# Shaping a minibinder against a Novosphingobium cupin

The target is a cupin type-2 domain-containing protein from an unclassified Novosphingobium, and the sequence used here may represent just one domain of it.

Target sequence: MGRRIITGLDSDGRSAVLVDEAIVHTAGGAAIIWASEALPADNSAPAGPVPAFSFDLMHGGGASFMVMEYPADMGEYWHSTDTVDCLAMLSGEIVFMTETGEVTLRAGDVLVDRGIVHCWRNDSGKPARAAIVLMPAKPLGKGRTV

The site consists mostly of loops, which an 81-residue minibinder meets with its second and third helices and the loop between them.

Starting binder: MSEEYFEKLYEEFQKEFKEIKKEAEKKGKDAKIIAEKLSSLLERIRRAMNLAENSNSKMVFRFAELYGDVFELYRAVLRAR

Predicted starting complex, target first:
């Protein structure tokens, strides 16, 4: 139920809110809020529409910001990306599984996924939501990324 | 894309995975070739996940689970090297 609010410079070069719209999740739960083509980001670039979901955003040279909804009937799969992911839980609960253990995240919890093989699992019977910033990282060299 | 398209694509991936699993069980298998076939399949499933997500299709979850199954074999093949 949140909003996507993007700021920037208006046509006169003054600070402004350029986008203010509802976040819309796909049936798979993804909502991309913003992505940069590179780092450092170019703050003069147009605000633009909601980027399409793509795993290629995670392997480009830029950062991305998304809100994920993890529905109770979500598909589970082990995977990794060559990113560092800074995640904050917004609502509900979700399990983050590693090869050696797991942790349950609830609203207010924060997690840094340092490019490891992991799997998400929703045992709660309710959707969970998290905000995530993904930044490019050097590969760990532990096999194929998604 | 239609749900029927995604369902057919999923079935094709499952058939291919089954064939690779049989090959991986054979005496004298080439682990590098098996790993390459699994890597190719993973890439195509990933693309299907992108497409299903952007088509607002819950088939993304079925592709995700298949991705996980293929990934498990892929990692097992690499560890056995």
């Amino acid at each position: 139920m949140g909003r996507r609010i993007i700021t920037g410079l208006d046509s006169d070069g003054r600070s402004a809110v350029l986008v203010d719209e509802a976040i819309v999740h796909t049936a798979g739960g993804a909502a991309i809020i913003w992505a940069s083509e590179a780092l450092p980001a170019d703050n003069s670039a147009p605000a633009g529409p909601v980027p399409a979901f793509s795993f290629d955003l995670m392997h480009g040279g830029g950062a991305s910001f998304m809100v994920m909804e993890y529905p109770a009937d979500m598909g589970e799969y082990w995977h990794s990306t060559d990113t560092v992911d800074c995640l904050a839980m917004l609502s509900g609960e979700i399990v983050f599984m590693t090869e050696t253990g797991e942790v349950t995240l609830r609203a207010g919890d924060v997690l840094v996924d340092r490019g490891i093989v992991h799997c998400w699992r929703n045992d709660s019977g309710k959707p969970a939501r998290a905000a995530i910033v993904l930044m490019p990282a050097k590969p760990l060299g532990k096999g194929r990324t998604v | 894309m239609s749900e029927e398209y995604f369902e057919k694509l999923y079935e094709e991936f499952q058939k291919e995975f089954k064939e690779i699993k049989k090959e991986a069980e054979k005496k004298g298998k080439d682990a590098k070739i098996i790993a390459e076939k699994l890597s190719s399949l993973l890439e195509r499933i990933r693309r299907a996940m992108n497409l299903a997500e952007n088509s607002n299709s819950k088939m993304v979850f079925r592709f995700a689970e298949l991705y996980g199954d293929v990934f498990e074999l892929y990692r097992a093949v690499l560890r056995a090297r």

The target offers exposed backbone around A27 and G75, aromatic side chains at F53, F55, Y77 and W78, and charges at D56, D73, E99 and R144. From here on, target residues are labelled as such, and all others belong to the binder.

Each variant is built on the best design so far, called the template, and compared with it. All structures and binding effects are computed rather than measured, so they may be mistaken.

## Variant 1: A64→L/Y74→R

When A64→L/Y74→R is introduced, the predicted complex is far weaker. Both positions lie in helix 3, where A64 rests against target Y77 and Y74 against target R144. The variant cannot be placed reliably on the target. Leucine may fit poorly, or the new arginine may repel target R144, but the two effects cannot be separated.

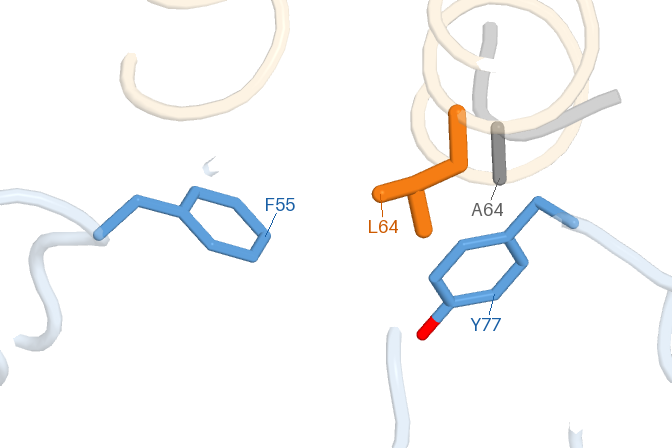
A64→L is shown near target F55 and Y77, with the old side chain gray, the new one orange and target residues blue. These views use one predicted model apiece and draw its polar contacts as dashes; the text goes by what most predictions agree on, which may be fewer bonds.

## Variant 2: Y67→F

According to the structural model, Y67→F greatly decreases binding. In the template, this helix 3 tyrosine lies against target Y77 and V146. Phenylalanine lacks only the hydroxyl, which suggests that this group matters, although there is no dependable structure of the new complex to show why.

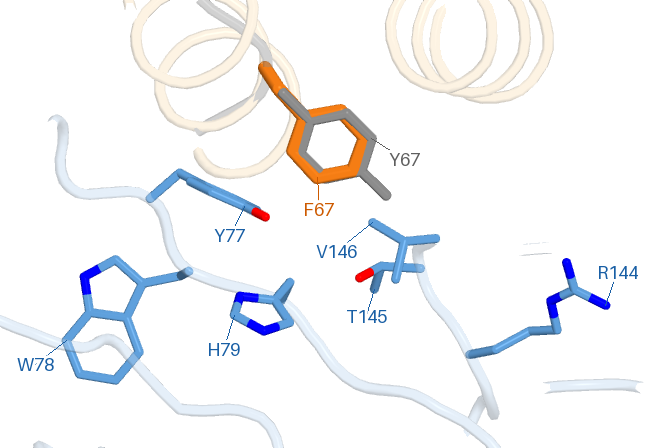
Y67→F is shown with target Y77, R144 and V146.

## Variant 3: N56→G

The computed verdict on N56→G is sharply reduced binding. N56 sits in the loop between helices 2 and 3 and hydrogen-bonds to the backbone of target A27. Glycine has no side chain to make that bond and may also loosen the loop. No trustworthy arrangement of the complex emerges.

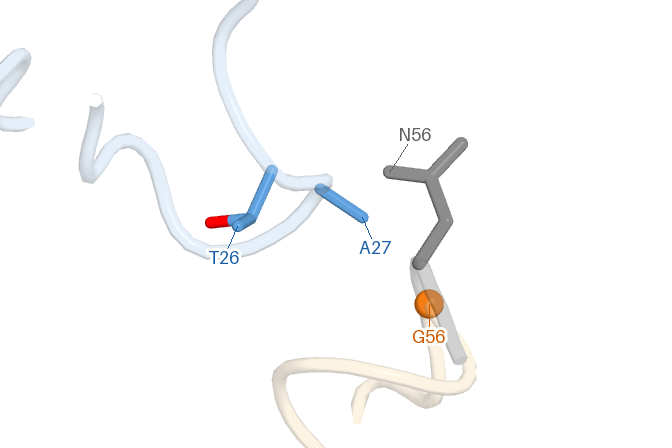
N56→G is shown beside target T26 and A27.

## Variant 4: E53→F/K58→H

The E53→F/K58→H variant is expected to bind far less tightly than the template. E53, in helix 2, hydrogen-bonds to target T26 and the backbone of target A30, while K58, in helix 3, forms a salt bridge with target D73. Phenylalanine cannot make those hydrogen bonds, and histidine is mostly uncharged at neutral pH. Either loss could be responsible, and the variant's position on the target is uncertain.

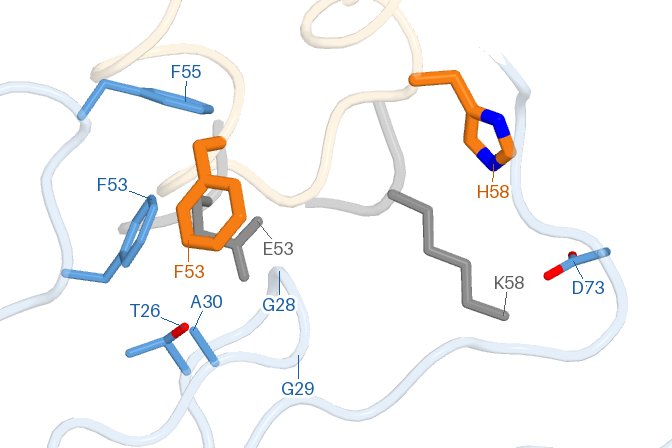
E53→F/K58→H is shown with target T26, A30, F53 and D73.

## Variant 5: R46→A/F61→L

With R46→A/F61→L in place, the modelled complex is much weaker and has no well-defined geometry. In the template, R46 of helix 2 pairs with target D56 and leans on target F55 and V146. F61 of helix 3 nestles among target G28, P71, M74 and G75. Both replacements shrink well-connected side chains, so neither can take the blame alone. The starting design remains the template.

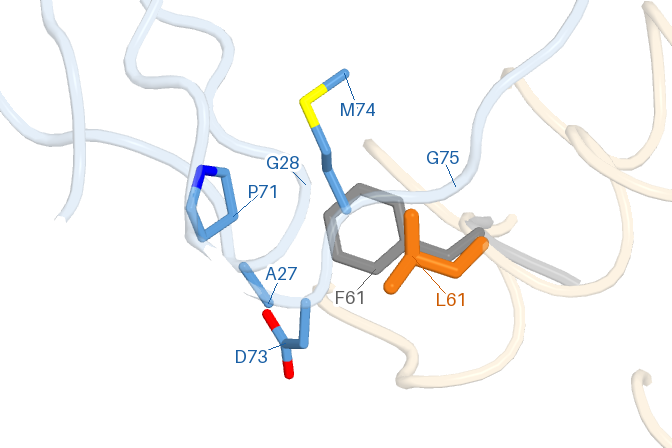
F61→L is shown near target G28, P71, M74 and G75, with the variant superimposed on the earlier design's pose.

## Variant 6: A64→Q

In the model, A64→Q increases binding. Alanine touches only target Y77, whereas glutamine keeps that contact and reaches target G75, hydrogen-bonding to its backbone. Nearby, F61 trades its contact with target G75 for one with target D73. Loops often leave backbone groups free to pair with an amide, which probably explains the gain. This variant becomes the template.

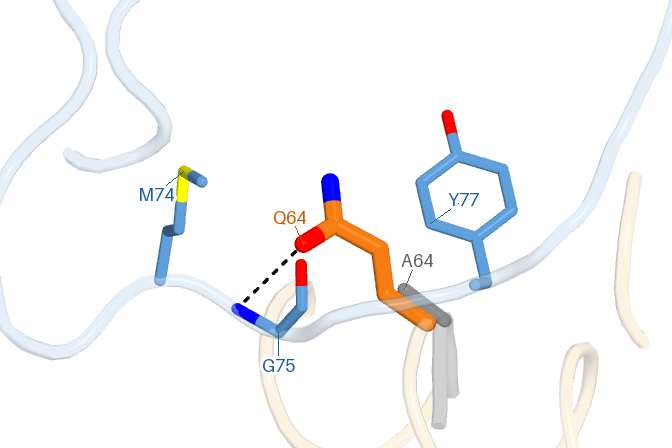
A64→Q is shown with target M74, G75 and Y77.

## Variant 7: S39→D

The predicted verdict on S39→D is improved binding. In helix 2, the hydrogen bond from serine to target R144 gives way to a salt bridge from aspartate. E43 already pairs with that arginine, whose broad, positively charged end can accommodate more than one carboxylate. Added charge attraction is the likely benefit, and D39 joins Q64 in the template.

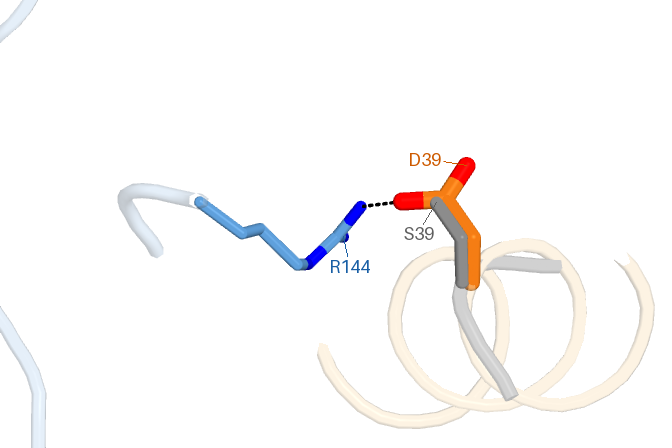
S39→D is shown beside target R144.

## Variant 8: F61→Y

Taken alone, F61→Y is predicted to make binding far weaker than the template's. Tyrosine gains a hydrogen bond to the backbone of target A27, but Q64 loses its hold on target G75, and E53 no longer rests against target A30. Making room for the hydroxyl may disturb the neighbors, so a new hydrogen bond need not be a net gain.

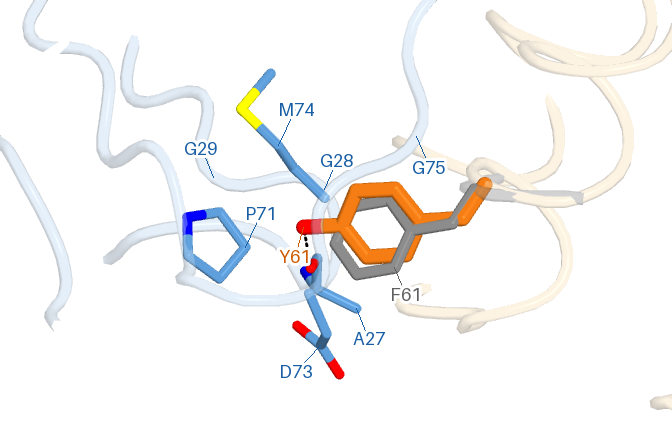
F61→Y is shown with target A27, G28, P71, M74 and G75.

## Variant 9: Y67→F

When Y67→F is introduced alongside D39 and Q64, the computed complex is weaker. The ring still lies against target Y77 and V146, and F61 even gains a contact with target G75. These contacts do not explain the decline, although the result again favors keeping the hydroxyl.

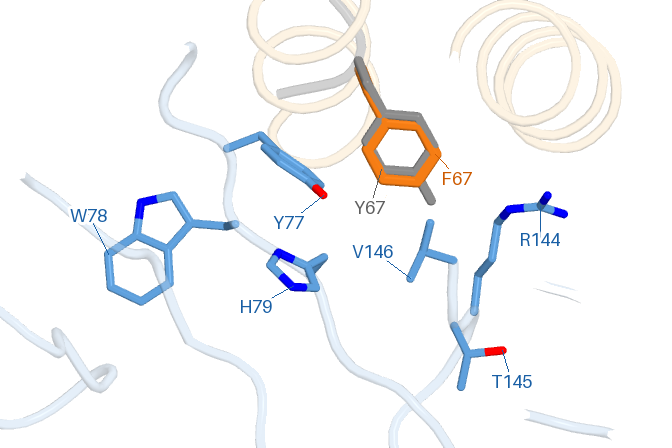
Y67→F is shown among target Y77, W78, R144 and V146.

## Variant 10: F17→Y/R75→Q

The structural model indicates that F17→Y/R75→Q decreases binding. Position 17, in helix 1, has no lasting contact with the target as either residue. In helix 3, R75 forms a salt bridge with target E99 that glutamine does not replace, and elsewhere N50 loses touch with target S54. The missing charge pair is the simplest explanation, though Y17 could also affect the binder's fold.

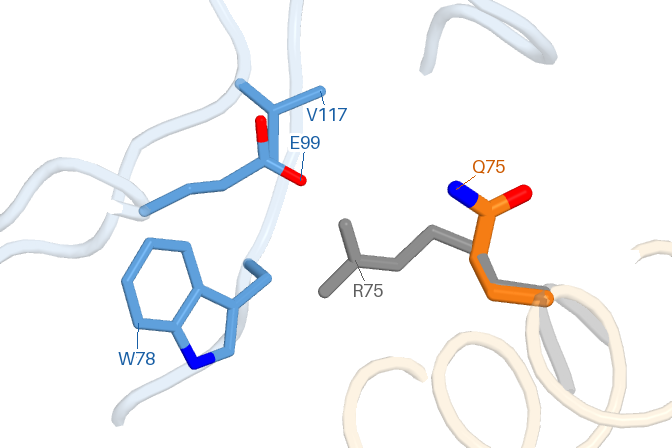
R75→Q is shown with target W78, E99 and V117.

## Variant 11: E53→I/S57→I

For E53→I/S57→I, the modelled verdict is greatly reduced binding. I53 touches only target F53, giving up glutamate's hydrogen bonds to target T26 and A30. In the loop, S57 only grazes target A27, while I57 settles against target A27 and G28. Contacts also shift along helices 2 and 3. The added hydrophobic contact seems a poor trade for the polar network, though neither replacement is tested alone.

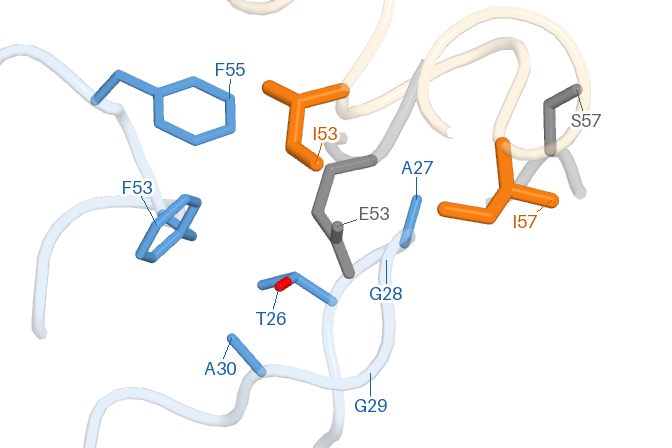
E53→I/S57→I is shown with target T26, A27, G28, A30 and F53.

## Variant 12: R47→Q/E65→N

The R47→Q/E65→N variant is expected to bind more tightly than the template. In helix 2, R47 has no steady partner on the target, and Q47 merely brushes target D56. In helix 3, N65 touches target G75 and bonds to the backbone of target E76, just as E65 does. The contacts therefore leave the gain unexplained. Removing a negative charge near target E76 might help, but the credit belongs to the pair, and both replacements enter the template.

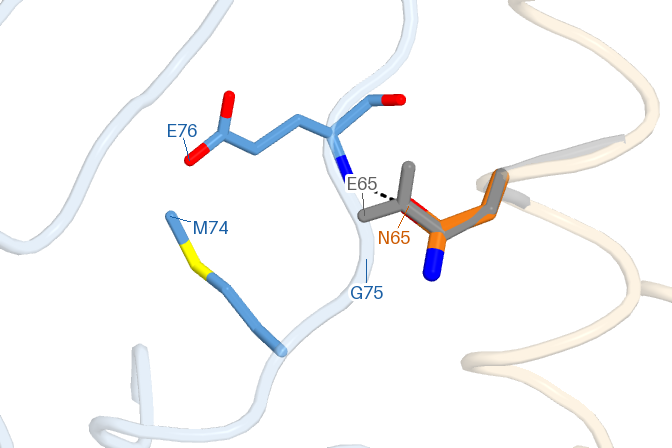
E65→N is shown with target M74, G75 and E76.

## Variant 13: F61→L

Once F61→L is introduced, the predicted complex is far weaker. Phenylalanine spans target G28, P71, D73 and M74, of which leucine reaches only the glycine. E53 also loses its bond to the backbone of target A30. New contacts elsewhere, such as F71 with target H79, apparently cannot make up for the broad, flat ring.

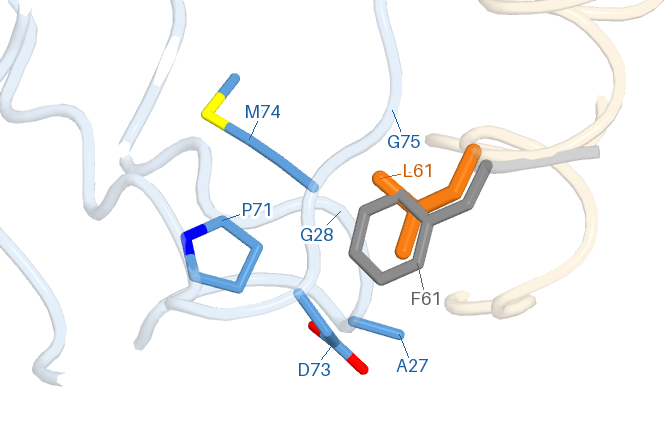
F61→L is shown with target G28, P71, D73 and M74.

## Variant 14: L42→K/R46→H

According to the model, L42→K/R46→H strongly decreases binding. L42, in helix 2, lies along target R144, whereas lysine only skims target T145. H46 still meets target F55 and V146 but lacks the salt bridge to target D56. The bridge from D39 to target R144 also disappears, as do E53's contacts with target A30. Together, the replacements probably spoil the charge matching along this helix.

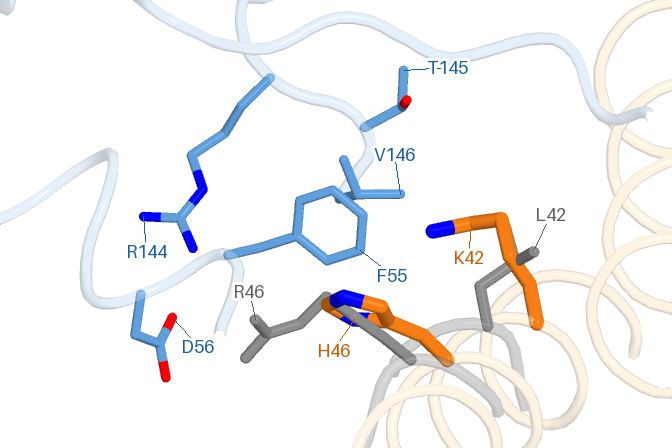
L42→K/R46→H is shown with target F55, D56, R144, T145 and V146.

## Variant 15: F61→Y

On the template that now includes Q47 and N65, the computed verdict on F61→Y is reduced binding. Tyrosine keeps phenylalanine's contacts, adds target G75 and again bonds to the backbone of target A27. This time no neighboring contacts are lost, so such losses cannot be the whole explanation. The cost of stripping water from the hydroxyl would fit both tyrosine variants.

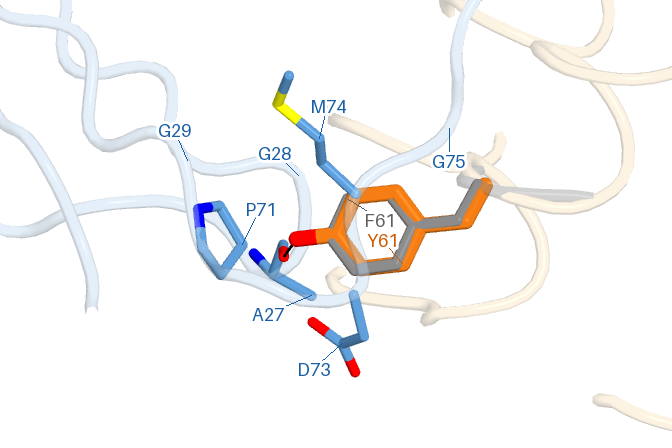
F61→Y is shown among target A27, G28, P71, D73, M74 and G75.

## Variant 16: S55→A

Taken alone, the S55→A variant is predicted to bind about as tightly as the template. Neither side chain at this helix 2 position makes a persistent contact with the target, so the serine hydroxyl appears dispensable. With no clear advantage from alanine, the template keeps S55.

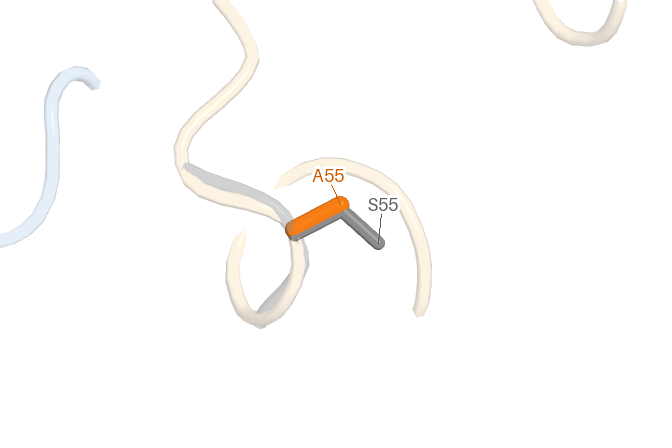
S55→A is shown with no target residue close enough to draw.

## Variant 17: Y67→F/E72→M

When Y67→F/E72→M is introduced, the modelled complex is much weaker. In this template, Y67 hydrogen-bonds to target R144, and phenylalanine loses that bond while keeping the ring contacts. Further along helix 3, M72 rests on target W78, which E72 hardly reaches. The missing hydroxyl is a plausible cause, given the earlier Y67→F results, but methionine may add a cost of its own.

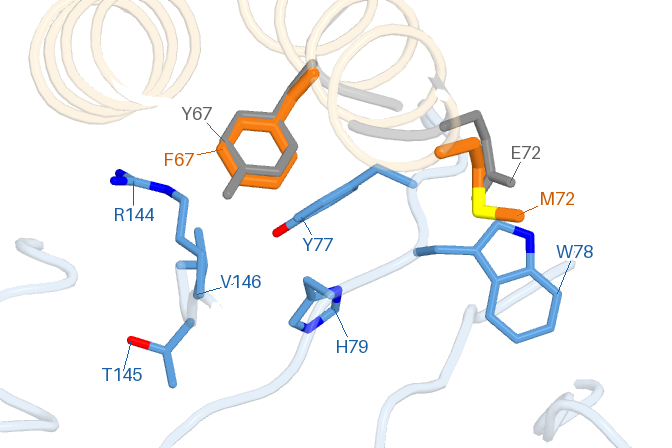
Y67→F/E72→M is shown with target Y77, W78, R144 and V146.

## Variant 18: N56→G

The model predicts that N56→G decreases binding on the current template. Glycine loses the backbone hydrogen bond to target A27 and scarcely touches that residue. E53 gains a bond to the backbone of target G28 but no longer rests against target A30, and Y67 loses its bond to target R144. Both glycine variants suggest that asparagine anchors the binder's loop.

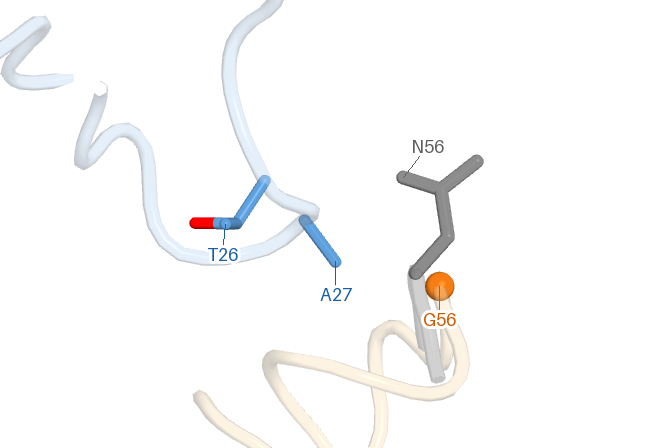
N56→G is shown next to target T26 and A27.

## The resulting design: S39→D/R47→Q/A64→Q/E65→N

The best design overall is variant 12. It is predicted to bind far better than the starting design, and its interface is modelled with confidence.

Final binder: MSEEYFEKLYEEFQKEFKEIKKEAEKKGKDAKIIAEKLDSLLERIRQAMNLAENSNSKMVFRFQNLYGDVFELYRAVLRAR

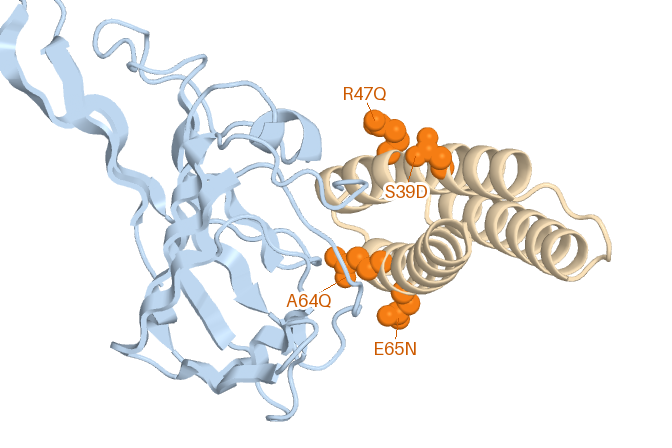
The whole final complex is shown with the target pale blue, the binder pale orange and the side chains that differ from the start as orange spheres.

## What this target wants from a binder

The predictions favor matched charges: D39 and E43 around target R144, R46 against target D56, K58 against target D73 and R75 against target E99. Of these, only the benefit of D39 is isolated by a single replacement. Nonpolar L42 and aromatic Y74 also flank target R144, and paired replacements that put a positive charge at either position fare poorly.

Along the target's exposed backbone, the predictions favor polar side chains that can form hydrogen bonds. N56 serves target A27, Q64 serves target G75, and E53 serves target A30 while also bonding to target T26. N65, beside target E76, is favored in combination with Q47.

Two aromatic positions have distinct predicted preferences. Position 61 favors phenylalanine over both the smaller leucine and the more polar tyrosine, while position 67 favors tyrosine over phenylalanine. The models argue against interchanging these rings, placing glycine at position 56 and, on evidence from paired replacements only, making position 53 hydrophobic or removing the arginines at 46 and 75.